The binder, a nanobody, covers one face of its target, made up of a helix, the strand that precedes it and the short loop between them. The target is a putative pre-16S rRNA nuclease from Candidatus Terrybacteria, possibly just one domain of it. Every structure and every verdict on binding here comes from prediction rather than experiment.

Target sequence: MRILGLDYGERRVGVAFADTGAARVALPLLTLSNDAALLLKLRTLIRDRGIVRVVVGLPLTLRGEEGAMAEAARQFGKRLHDNIALPVDFVDERLTTKVARDAHNRDAGAAAAILETWLARSTQSG

Starting nanobody: EVQLVESGGGLVQAGGFLRLSCELRGSSSSKDPTAWFRQAPGKEREFVAGMGNLPFSAEFVKGRFTISRDNAKSTVYLQMSSLKPEDTAIYFCARFDLALDVPGSEEVAYWGRGTQVTVSS

Residues are numbered sequentially along each chain, not by an antibody scheme. Each step makes one swap in the nanobody and compares the result with the current lead, which at first is the starting design.

The first swap, p.Phe96Leu, replaces a CDR3 ring that rests against the target's Ala37 and Lys41. The variant underperforms in silico by a wide margin, and the model cannot place it reliably on the target. Leucine is still hydrophobic, but it probably lacks the broad, flat surface needed to cover both residues.

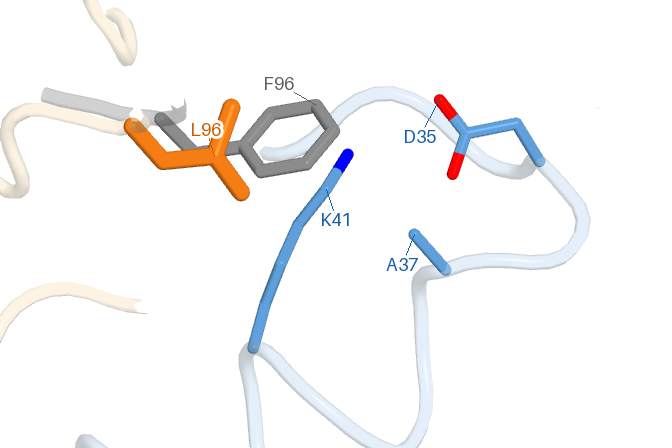
The p.Phe96Leu swap near target Asp35, Ala37 and Lys41, with the old side chain gray, the new one orange and target residues blue. These views use one predicted model apiece and draw its polar contacts as dashes; the text goes by what most predictions agree on, which may be fewer bonds.

In CDR1, p.Pro33Phe changes a proline that sits on Leu40 and Thr44 of the target helix. This design badly underperforms the current lead in silico. No dependable binding arrangement emerges, perhaps because the large ring cannot fit where the compact proline does.

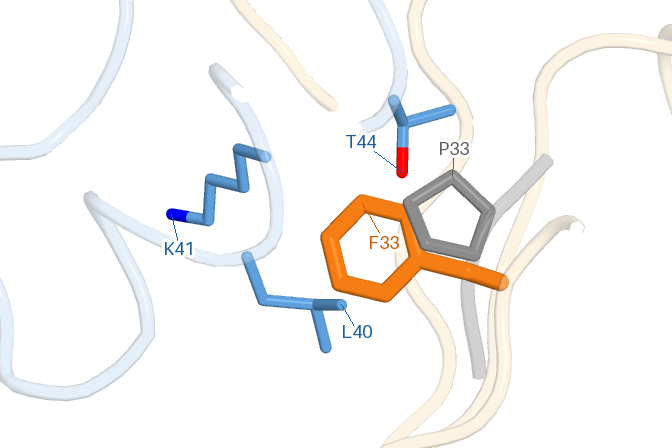
The p.Pro33Phe swap beside target Leu40, Lys41 and Thr44.

Next comes p.Glu107Ile in CDR3. The glutamate forms a salt bridge with target Lys41, hydrogen-bonds to the backbone of Ser33, pairs its own backbone with Thr31 and packs on Leu32, though it also lies near the like-charged Asp35. In silico, the variant underperforms severely, and its placement is uncertain. Isoleucine can make neither the salt bridge nor a side-chain hydrogen bond, which likely outweighs any relief from repulsion.

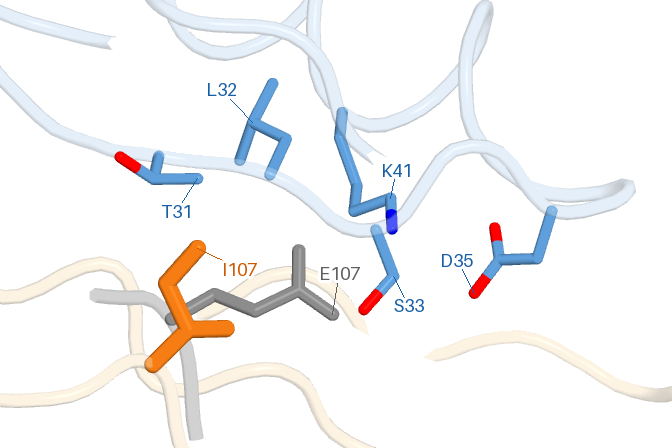
The p.Glu107Ile variant laid onto the earlier pose, with target Thr31, Leu32, Ser33, Asp35 and Lys41.

With p.Pro33Tyr, the proline against target Leu40 and Thr44 gives way to an aromatic ring bearing a hydroxyl. It underperforms heavily in silico and yields no trustworthy complex. The polar tip evidently does not offset what seems to be excess bulk.

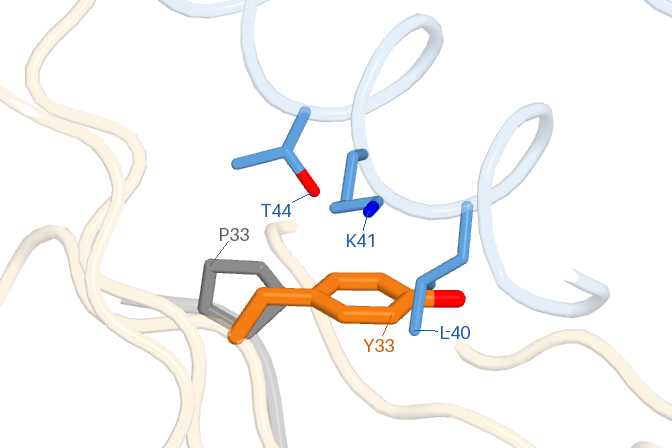
The p.Pro33Tyr variant laid onto the earlier pose, near target Leu40, Lys41 and Thr44.

The swap p.Phe96Ile puts a branched side chain in place of the ring on target Ala37 and Lys41. The design underperforms in silico. Isoleucine keeps Lys41 but loses Ala37, while binder Lys31 gains a contact with target Asp48. Both aliphatic replacements suggest that the ring's coverage matters, although the contacts do not explain why isoleucine costs less than leucine.

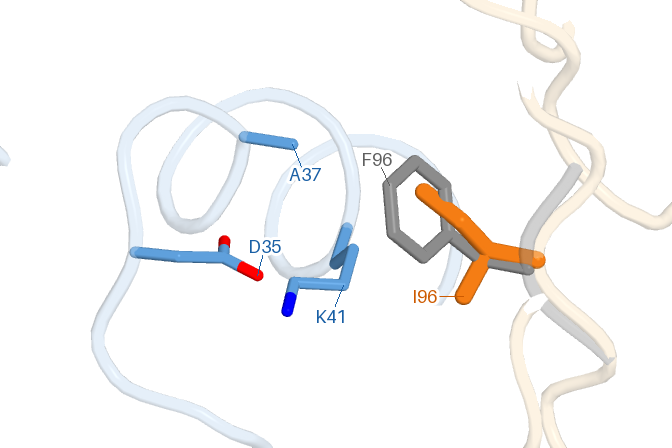
The p.Phe96Ile swap with target Asp35, Ala37 and Lys41.

A long, charged side chain arrives with p.Pro33Arg, again at the contact with target Leu40 and Thr44. This variant underperforms sharply in silico and finds no convincing position. Nearby positive charges on the target may add to the trouble, but all three replacements share greater size and the loss of proline's backbone constraint, making those the likelier causes.

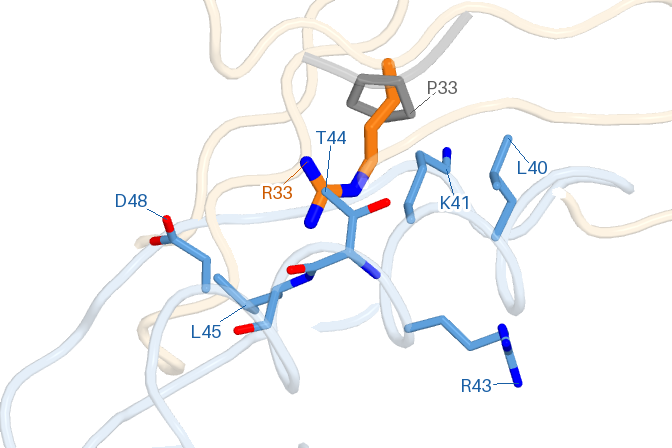
The p.Pro33Arg variant laid onto the earlier pose, among target Leu40, Lys41, Arg43, Thr44, Leu45 and Asp48.

Back in CDR3, p.Ser105Val alters a residue whose backbone hydrogen-bonds to the backbones of target Leu29 and Thr31. Valine underperforms serine in silico, and the complex becomes uncertain. Backbone pairing requires a close approach, which a branched side chain may obstruct.

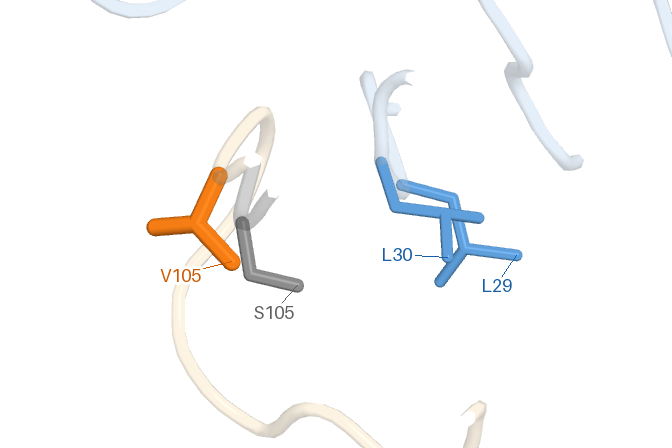
The p.Ser105Val swap next to target Leu29 and Leu30.

The following step, p.Ser105Tyr, places an aromatic side chain at that same pairing with target Leu29 and Thr31. In silico it underperforms by a large amount, again without a reliable arrangement. A bigger penalty for a bigger residue is consistent with crowding against the strand.

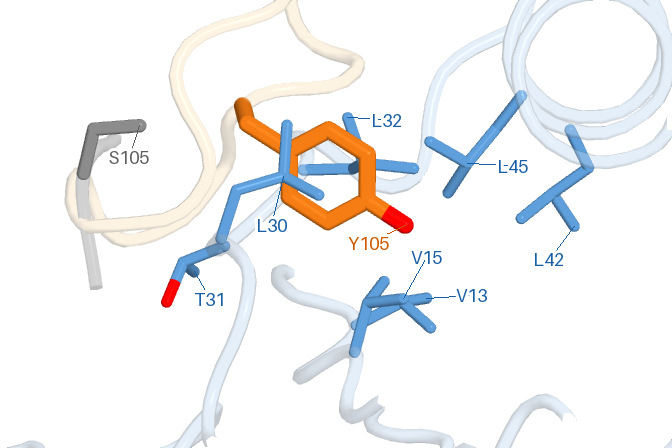
The p.Ser105Tyr variant laid onto the earlier pose, with target Val13, Val15, Leu30, Thr31, Leu32, Leu42 and Leu45.

With p.Ser105Gly, the residue paired with target Leu29 and Thr31 has its side chain removed. The variant outperforms in silico and becomes the current lead. Glycine retains only the Thr31 backbone bond, so extra bonding at this position is not the explanation. Given the valine and tyrosine results, small size or backbone freedom probably lets the loop settle more comfortably.

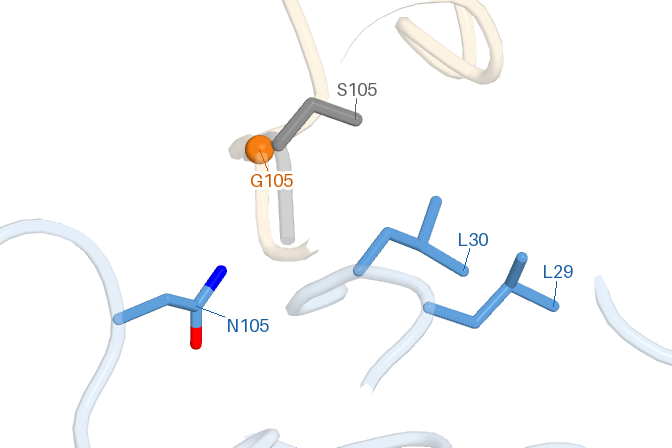
The p.Ser105Gly swap near target Leu29, Leu30 and Asn105.

On this Gly105 background, p.Gly104His changes the neighboring glycine, which pairs with the backbone of target Leu29. The result underperforms the current lead in silico. Histidine packs on and hydrogen-bonds to target Asp102 but gives up the Leu29 pairing. Binder Leu100 also leaves Leu29, while new hydrogen bonds join binder Leu100, Gly105 and Glu107 to target Arg49, Leu29 and Ser33, respectively. The loop appears to rearrange around the added side chain at a net cost.

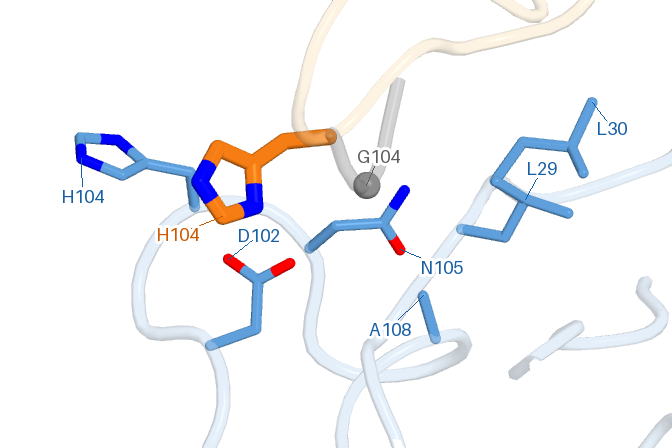
The p.Gly104His swap with target Leu29, Leu30, Asp102, His104, Asn105 and Ala108.

The swap p.Leu100Pro concerns a CDR3 leucine that, in the current lead, touches target Leu29, Leu30 and Leu45. Proline outperforms it in silico and is carried forward with Gly105. Of the three contacts, only Leu30 remains. However, binder Gly104 gains a backbone hydrogen bond to target Thr31, binder Glu106 packs on that threonine, and binder Glu107 trades its other contacts with target Ser33 for a bond to its backbone. Proline may hold the loop in a shape that suits the strand.

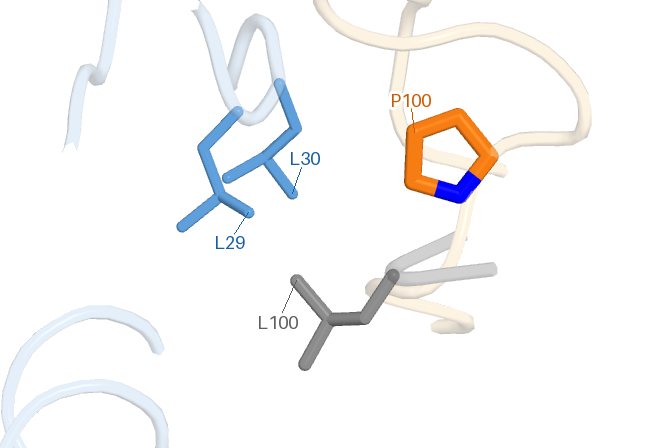
The p.Leu100Pro swap by target Leu29 and Leu30, with the old binder laid onto the new pose.

Two positions earlier, p.Leu98Val shortens a side chain that spans target Leu30, Lys41, Thr44 and Leu45. The design strongly underperforms in silico. Valine reaches only Lys41, and an added hydrogen bond from binder Glu107 to target Ser33 does not compensate. Leucine's length seems necessary to fill the hydrophobic space between strand and helix.

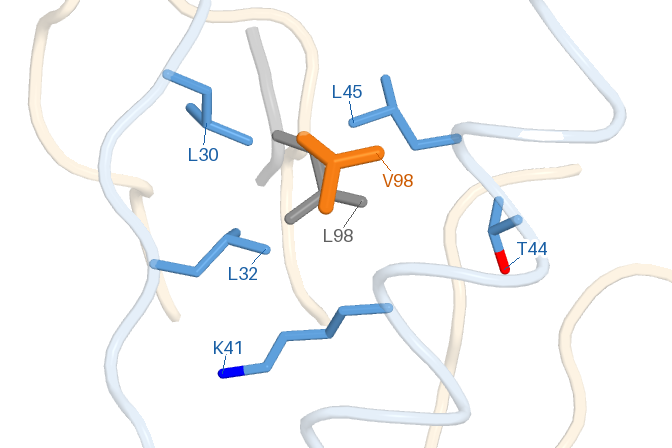
The p.Leu98Val swap among target Leu30, Leu32, Lys41, Thr44 and Leu45.

In CDR2, p.Gly52Asp adds an acidic side chain where glycine only grazes target Leu40 and Thr44. This variant outperforms in silico, so Asp52 joins Pro100 and Gly105 in the current lead. The aspartate forms a salt bridge with target Arg43 and both packs on and hydrogen-bonds to Thr44. Binder Asn53 also gains a hydrogen bond to target Arg47, and the backbones of binder Leu54 and Pro55 bond to Arg43. The negative charge likely anchors that arginine where the rest of the loop can engage it.

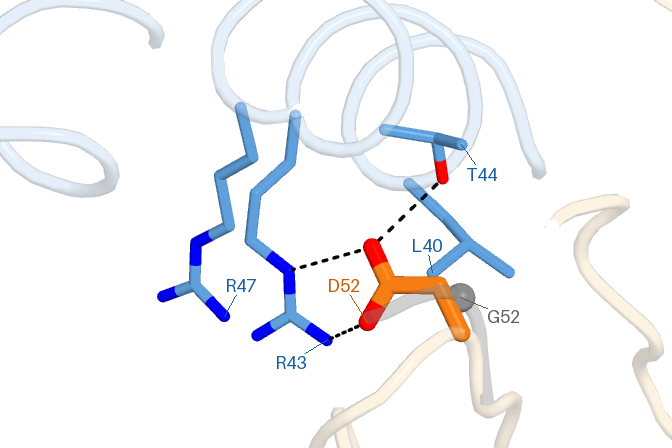
The p.Gly52Asp swap facing target Leu40, Arg43, Thr44 and Arg47.

The next swap, p.Asp101Ser, involves a CDR3 residue with no persistent target contact. The variant performs about the same in silico and is not kept. Serine makes no lasting contact either, which probably explains the indifference.

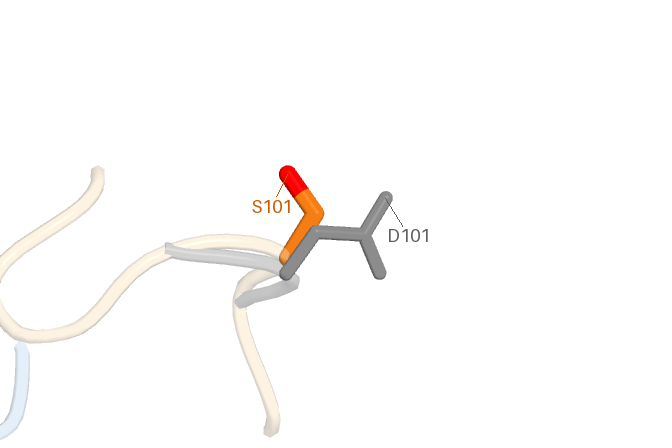
The p.Asp101Ser swap, with no target residue close enough to be drawn.

With p.Gly104Ser, a small side chain is added to the glycine whose backbone now bonds to both target Leu29 and Thr31. In silico, it falls far short, underperforming the current lead. Serine loses both bonds and merely brushes target His104 and Asn105. Binder Pro100 comes off target Leu30, and binder Glu106 loses its salt bridge to target Arg12 and its packing on Thr31. Since histidine also breaks the pairing, this position may need a backbone shape or close fit that glycine alone allows.

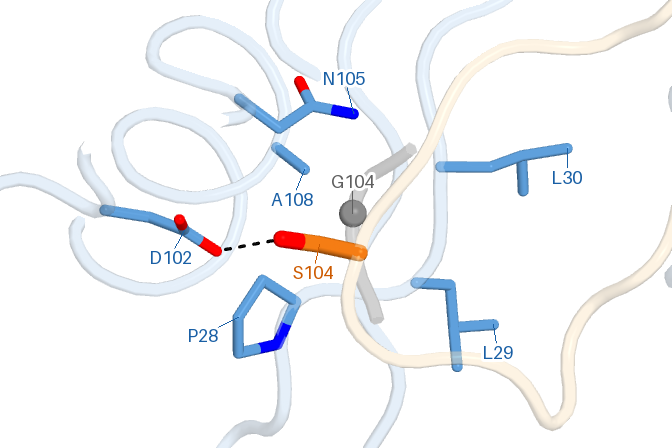
The p.Gly104Ser swap with target Pro28, Leu29, Leu30, Asp102, Asn105 and Ala108.

In CDR2, p.Met51Val replaces a methionine in only glancing contact with target Leu40. The two designs are roughly level in silico, and methionine stays. Valine touches Leu40 just as lightly, suggesting that neither contributes much to the interface.

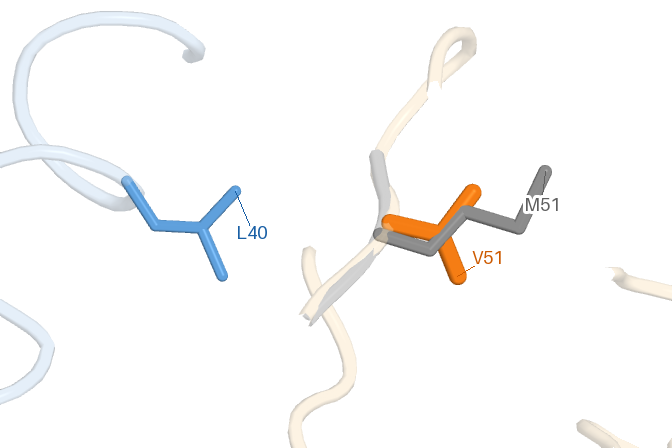
The p.Met51Val swap near target Leu40.

The swap p.Leu54His changes a CDR2 residue whose backbone hydrogen-bonds to target Arg43. Histidine underperforms in silico and is set aside. It packs on and hydrogen-bonds to target Arg47, but the Arg43 bond disappears, as does the bond from binder Asn53 to Arg47. The new contact seems to displace a better network.

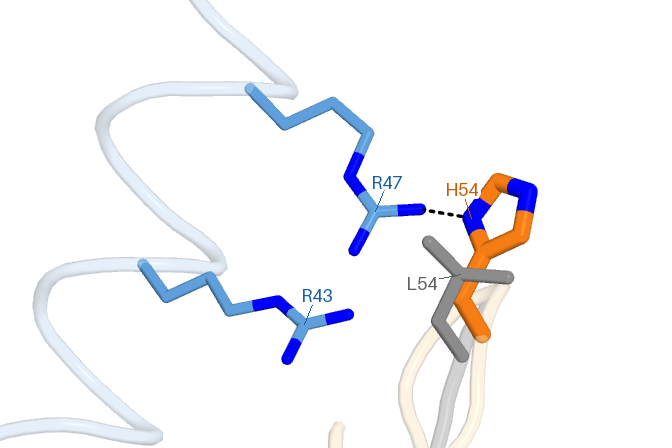
The p.Leu54His swap beside target Arg43 and Arg47.

The best design overall carries p.Gly52Asp, p.Leu100Pro and p.Ser105Gly. It greatly outperforms the starting nanobody in silico, and its interface is predicted with confidence.

Its sequence is: EVQLVESGGGLVQAGGFLRLSCELRGSSSSKDPTAWFRQAPGKEREFVAGMDNLPFSAEFVKGRFTISRDNAKSTVYLQMSSLKPEDTAIYFCARFDLAPDVPGGEEVAYWGRGTQVTVSS

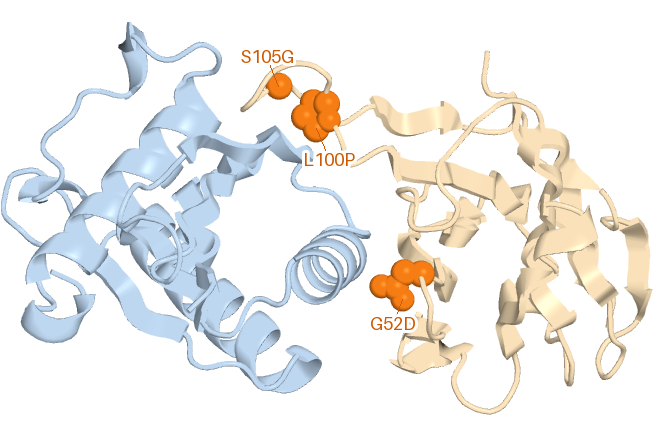
The whole final complex, with the target pale blue, the binder pale orange and side chains that differ from the start as orange spheres.

Along the target's strand, the predictions favor a CDR3 that pairs closely with Leu29 and Thr31, using glycines at binder positions 104 and 105 and a proline at 100. Against the helix, they favor well-fitted hydrophobic residues: compact Pro33 on target Leu40 and Thr44, aromatic Phe96 on target Ala37 and Lys41, and Leu98 reaching target Leu30 and Leu45. Binder Phe37, Phe47 and Phe56 add packing but go untested.

The target's basic residues are predicted to suit acidic partners, with binder Asp52 meeting Arg43, binder Glu107 meeting Lys41 and the untested binder Glu106 meeting Arg12. Binder positions 51 and 101 tolerate the swaps tried. The predictions argue against bulk at 33 or 105, side chains at 104, smaller residues at 96 or 98, a hydrophobic replacement for Glu107, and new contacts that break the CDR2 hydrogen bonds to target Arg43 and Arg47.